A phenylalanine sits at the start of a helix in the middle of this binding site, part of the cysteine-glycine-phenylalanine-serine motif typical of its protein family. The target was a Grx4-family monothiol glutaredoxin from a Marinimicrobia bacterium, possibly one domain of the full protein, and the binder was an antibody Fv. All structures and binding effects here were computed, and confirming them would take experiments.

Target sequence: MVFIKGTKEMPMCGFSATVVNILNMYNLDYEFTNVLEDPNIRLKLSEFSNWPTIPQLFHNGELIGGCDITVELHNSGELKKIFEQ

Starting antibody: VH: QVQLVQSGAEVKKPGSSVKVSCKASGYSFIFFSMHWVRQAPGQGLEWIGYIFRFFGNEEYNQKFKDKATITADESTNTAYMELSSLRSEDTAVYYCARDSEDRLYWGQGTLVTVSS VL: DIQMTQSPSTLSASVGDRVTITCSASSSDYDLHWYQQKPGKAPKLLIYTNSNLASGVPARFSGSGSGTEFTLTISSLQPDDFATYYCHQFVFDYLTFGQGTKVEVK

H: and L: mark the antibody's heavy and light chains, and target residues have no prefix. Numbering runs sequentially along each chain. Each design was made from, and compared with, the best one so far, called the parent sequence.

The first design paired H:F54A with L:Y48L and was predicted to be very unfavorable for binding. H:F54, in CDR-H2, had lain against T18, N21 and M25 on one face of a target helix, while the framework residue L:Y48 had rested on P52. With both rings gone, the antibody could not be placed reliably. Lost packing was a plausible cause, though neither change could be blamed alone.

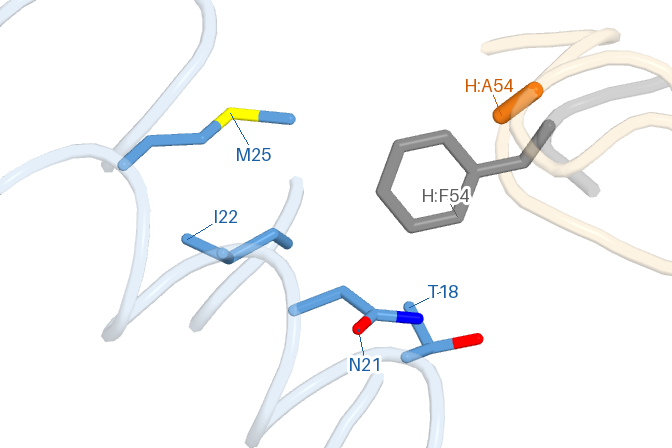
H:F54A beside T18, N21, I22 and M25, with the old side chain in gray, the new one in orange and target residues in blue. Each close-up shows one of several predicted models, with close polar atoms joined by dashes; some don't hold up in repeat predictions, and the text doesn't count them.

In predicted binding, the variant with H:F32I and H:F54L fell far below the parent sequence. H:F32, in CDR-H1, had covered C67, D68 and V71, and H:F54 had covered the helix. Both replacements were hydrophobic, yet no dependable complex emerged, suggesting that greasiness alone was insufficient at one or both positions.

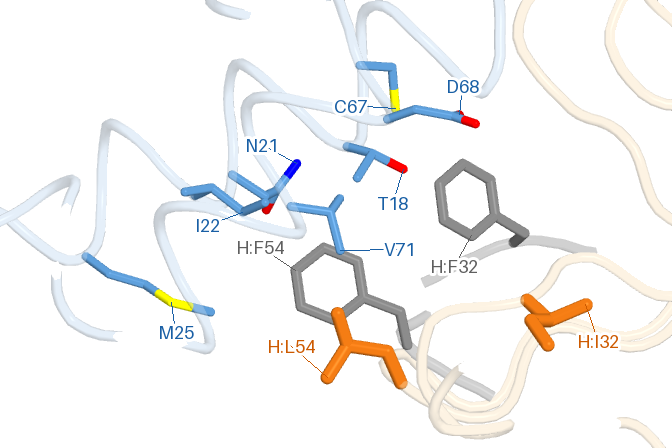
H:F54L and H:F32I laid onto the earlier design's pose, with T18, N21, I22, M25, C67, D68 and V71.

The likely effect of H:S100V was that binding got much weaker. This CDR-H3 serine had only grazed F15 and D68, and the valine version had no clear binding position. Such light contacts did not explain the drop, although a branched, nonpolar side chain may have suited the loop poorly.

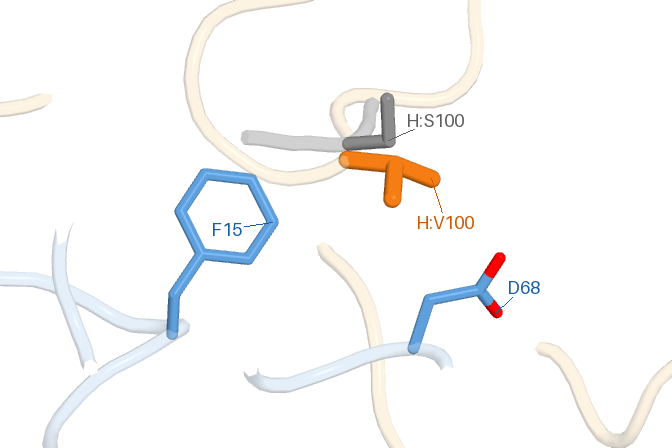
H:S100V with F15 and D68.

Next came H:F55A, and the predicted call was reduced binding. The CDR-H2 ring had leaned on A17 and N21, and without it the docking became uncertain. A methyl group probably covered too little of that helix.

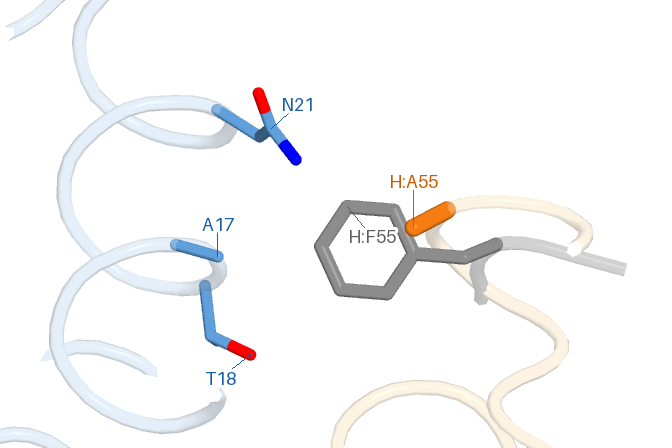
H:F55A with A17, T18 and N21.

H:F31Y was computed to be about neutral for binding. The CDR-H1 phenylalanine had touched T18, I22 and V71, and tyrosine kept I22 and V71. The site seemed to accept a hydroxyl without rewarding it, so the starting antibody remained the parent sequence.

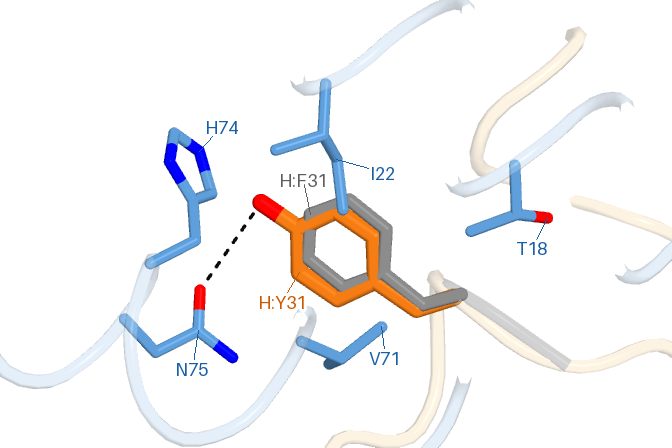
H:F31Y with T18, I22, V71, H74 and N75.

The H:D99W variant badly underperformed the parent sequence in modelled binding. The aspartate, in CDR-H3, had sat against F15. Tryptophan can be a good partner for a phenyl ring, but here it yielded no trustworthy complex, perhaps because the loop had no room for it.

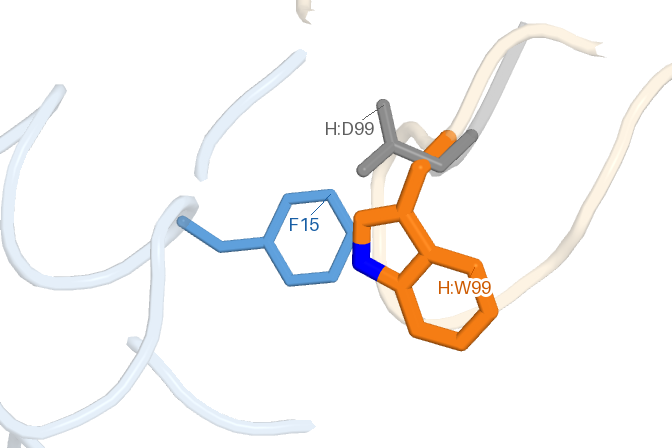
H:D99W laid onto the earlier design's pose, with F15.

The expected effect of L:Y30D was stronger binding. Neither residue at this CDR-L1 position held a steady target contact, and elsewhere H:F31 lost touch with T18, so the contacts did not explain the gain. Extra negative charge in a loop facing K5 and R42 may have helped at a distance. This design became the parent sequence.

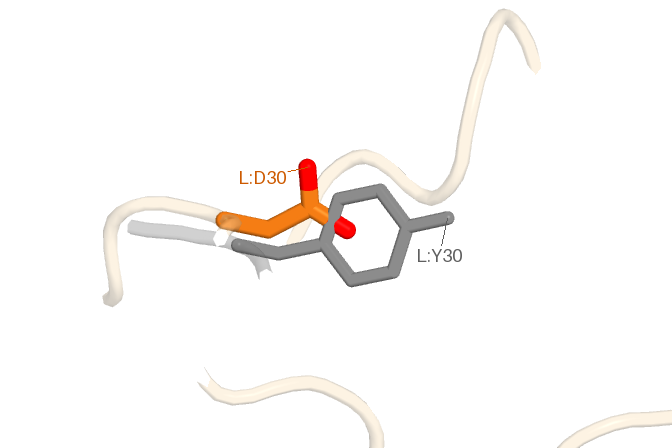
L:Y30D, with no target residue close enough to be drawn.

For L:D93F, the prediction was enhanced binding. The CDR-L3 aspartate had hydrogen-bonded to the backbone of G14, and phenylalanine lay against that residue instead. Glycine leaves its backbone exposed, which may have given the ring a flat resting place. Elsewhere, H:F31 reached N75, H:F54 reached I22, and H:S100 formed a hydrogen bond to D68. The change was kept.

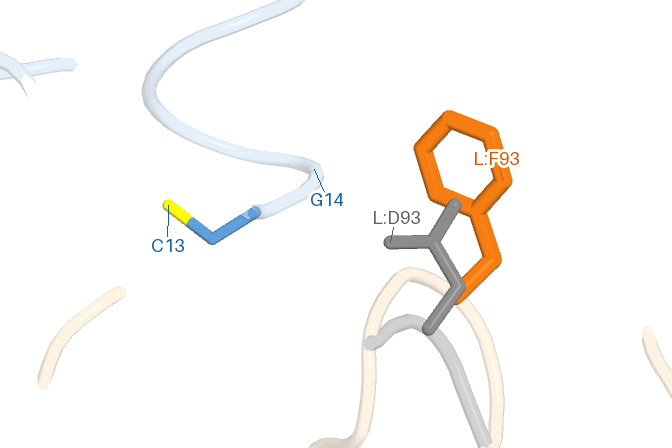
L:D93F with C13 and G14.

Together, H:F32H and L:N52Y were predicted to be highly favorable for binding. H:F32 had been pressed against D68 and V71, which histidine only brushed. In CDR-L2, tyrosine settled onto P52, which asparagine had hardly reached. H:E101 also gained hydrogen bonds to T53 and the D68 backbone, and L:F92 reached A17. Aromatic rings pair well with proline, and histidine may have been a better neighbor for acidic D68, but the credit could not be divided. Both changes went forward.

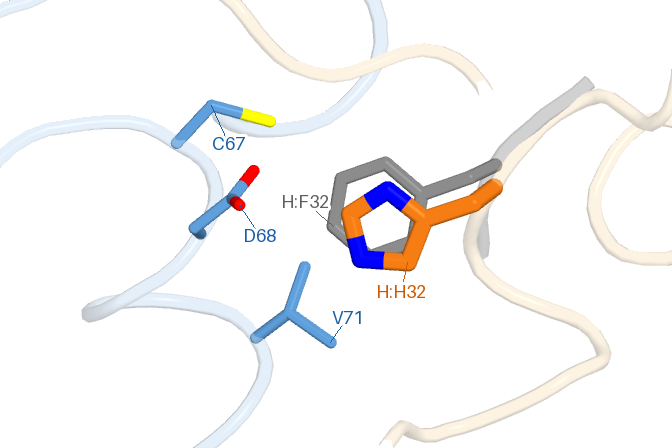
H:F32H with C67, D68 and V71.

The H:E101H variant's computed binding underperformed the parent sequence. This CDR-H3 glutamate had nestled among F15, T53, G66 and C67, hydrogen-bonding to T53 and the backbone of C67 and D68. Histidine touched F15, T53 and D68 and bonded to the I54 backbone, while L:T49 moved against T53, but the original hydrogen bonds were gone. Backbone NH groups at the start of a helix suit a carboxylate, and that fit apparently outweighed the repulsion from nearby D68. The glutamate stayed.

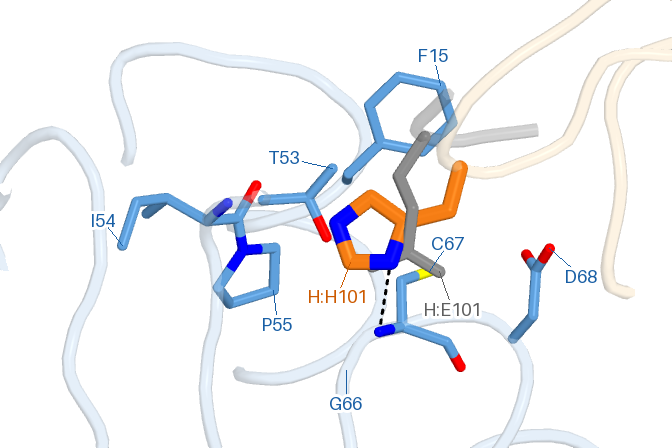
H:E101H with F15, T53, I54, P55, G66, C67 and D68.

With L:D31T, binding was expected to get weaker. The CDR-L1 aspartate had formed salt bridges with K5 and R42, which threonine replaced with hydrogen bonds. L:D29 traded its backbone hydrogen bond to K5 for packing and a salt bridge, and H:E101 lost its bond to T53 and its contact with G66. The basic patch seemed to prefer a full negative charge at L:D31, which was retained.

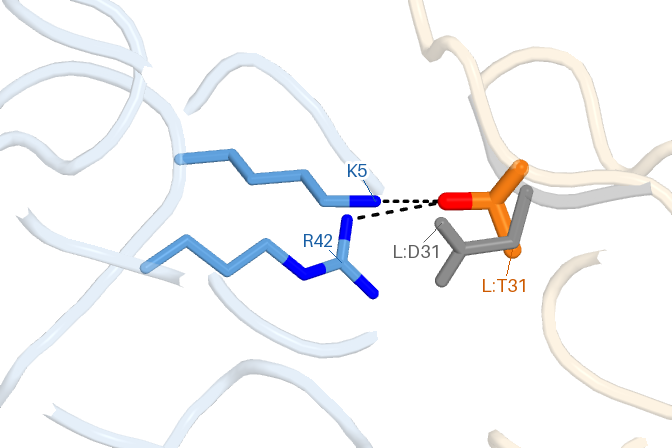
L:D31T with K5 and R42.

The predicted call on L:F92G was reduced binding. This CDR-L3 ring had spread across M12, C13, G14 and A17. Glycine made a backbone-to-backbone hydrogen bond with G14, and L:D30 gained a salt bridge to K5, while H:E101 again lost its T53 bond and G66 contact. The new polar links apparently could not replace the broad packing, and the change was dropped.

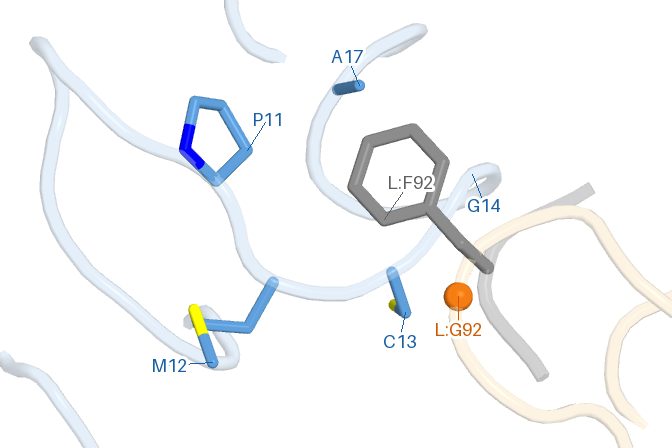
L:F92G with P11, M12, C13, G14 and A17.

Combining H:S28P with H:D102T was favorable for predicted binding. In CDR-H1, serine's hydrogen bond to N75 gave way to proline lying against V71 and N75. In CDR-H3, threonine skimmed T53 just as aspartate had. H:E101 added packing against D68 and a hydrogen bond to it from its own backbone. Meanwhile, D68 lost its salt bridge with H:R98 and its bond with H:S100, and H:F31 left I22. Proline may have stiffened its loop, and removing an acid may have eased repulsion, but neither change was tested alone. Both entered the parent sequence.

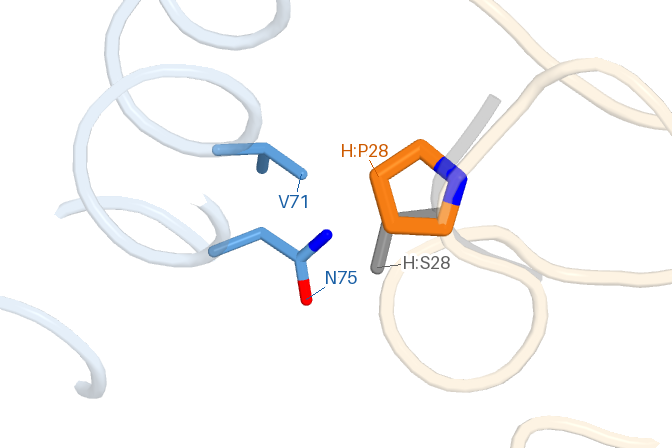
H:S28P with V71 and N75.

The H:T102S variant's modelled binding roughly paralleled the parent sequence. Either side chain only skimmed T53, and H:S100 regained its hydrogen bond to D68 without evident benefit. Threonine's methyl group seemed to matter little, and the change was not adopted.

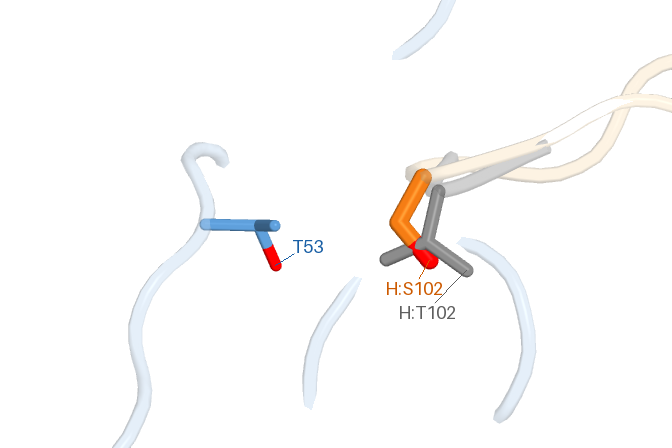
H:T102S with T53.

L:Y52F was expected to make binding neither noticeably stronger nor weaker. Phenylalanine rested on P52 as tyrosine had, suggesting that this contact relied on the ring and did not need the hydroxyl. Tyrosine stayed.

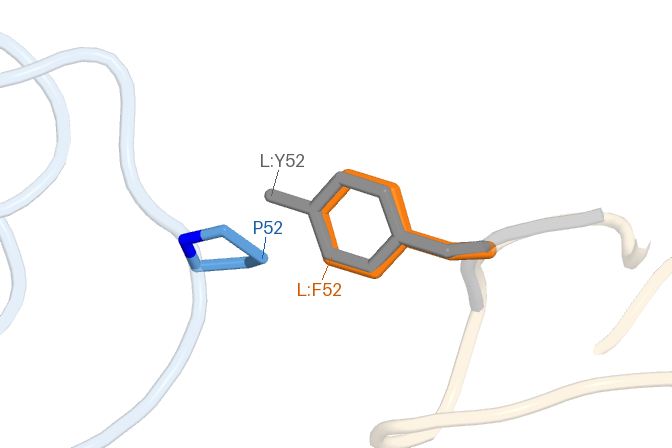
L:Y52F with P52.

For L:T49V, the predicted call was essentially no effect on binding. At this CDR-L2 position, both similarly shaped residues sat at the fringe of R42, P52 and T53. H:E101 picked up packing with T53 and H:F31 lost N75, and the parent sequence was left as it was.

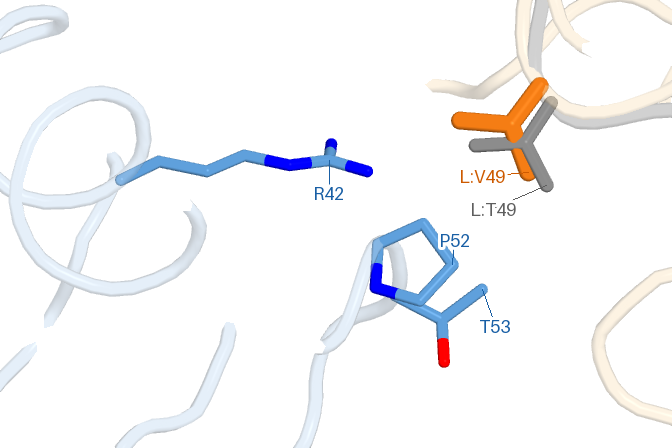
L:T49V with R42, P52 and T53.

The best design overall carried H:S28P, H:F32H, H:D102T, L:Y30D, L:N52Y and L:D93F. It was predicted to bind far better than the starting antibody, and its interface was modelled with confidence.

Final sequence: VH: QVQLVQSGAEVKKPGSSVKVSCKASGYPFIFHSMHWVRQAPGQGLEWIGYIFRFFGNEEYNQKFKDKATITADESTNTAYMELSSLRSEDTAVYYCARDSETRLYWGQGTLVTVSS VL: DIQMTQSPSTLSASVGDRVTITCSASSSDDDLHWYQQKPGKAPKLLIYTNSYLASGVPARFSGSGSGTEFTLTISSLQPDDFATYYCHQFVFFYLTFGQGTKVEVK

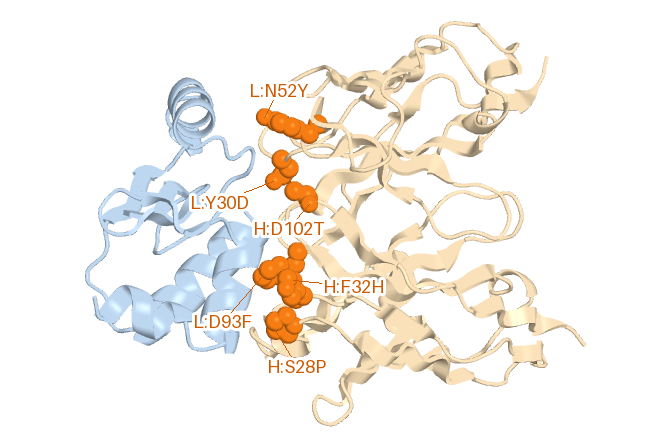
The whole final complex, with the target in pale blue, the binder in pale orange and side chains that differ from the start as orange spheres.

For this target, the predictions favored aromatic rings spread around a polar center. H:F54 and H:F55 covered the helix from A17 to M25, L:F92 and L:F93 covered the region around G14, and either tyrosine or phenylalanine at L:52 suited P52. Near V71 and N75, the best design placed H:P28 beside H:F31, where tyrosine was also tolerated.

They also favored acids with specific partners: H:E101 against the backbone of C67 and D68, and L:D31 facing the basic patch, where its salt bridge to R42 persisted in the final model. Aspartate was preferred to tyrosine at L:30 even without a steady contact, while conservative swaps at H:102 and L:49 made little difference. The changes to avoid, by these predictions, were stripping the rings from CDR-H2 or L:92, neutralizing H:E101 or L:D31, and putting larger hydrophobic side chains at H:D99 or H:S100, next to F15.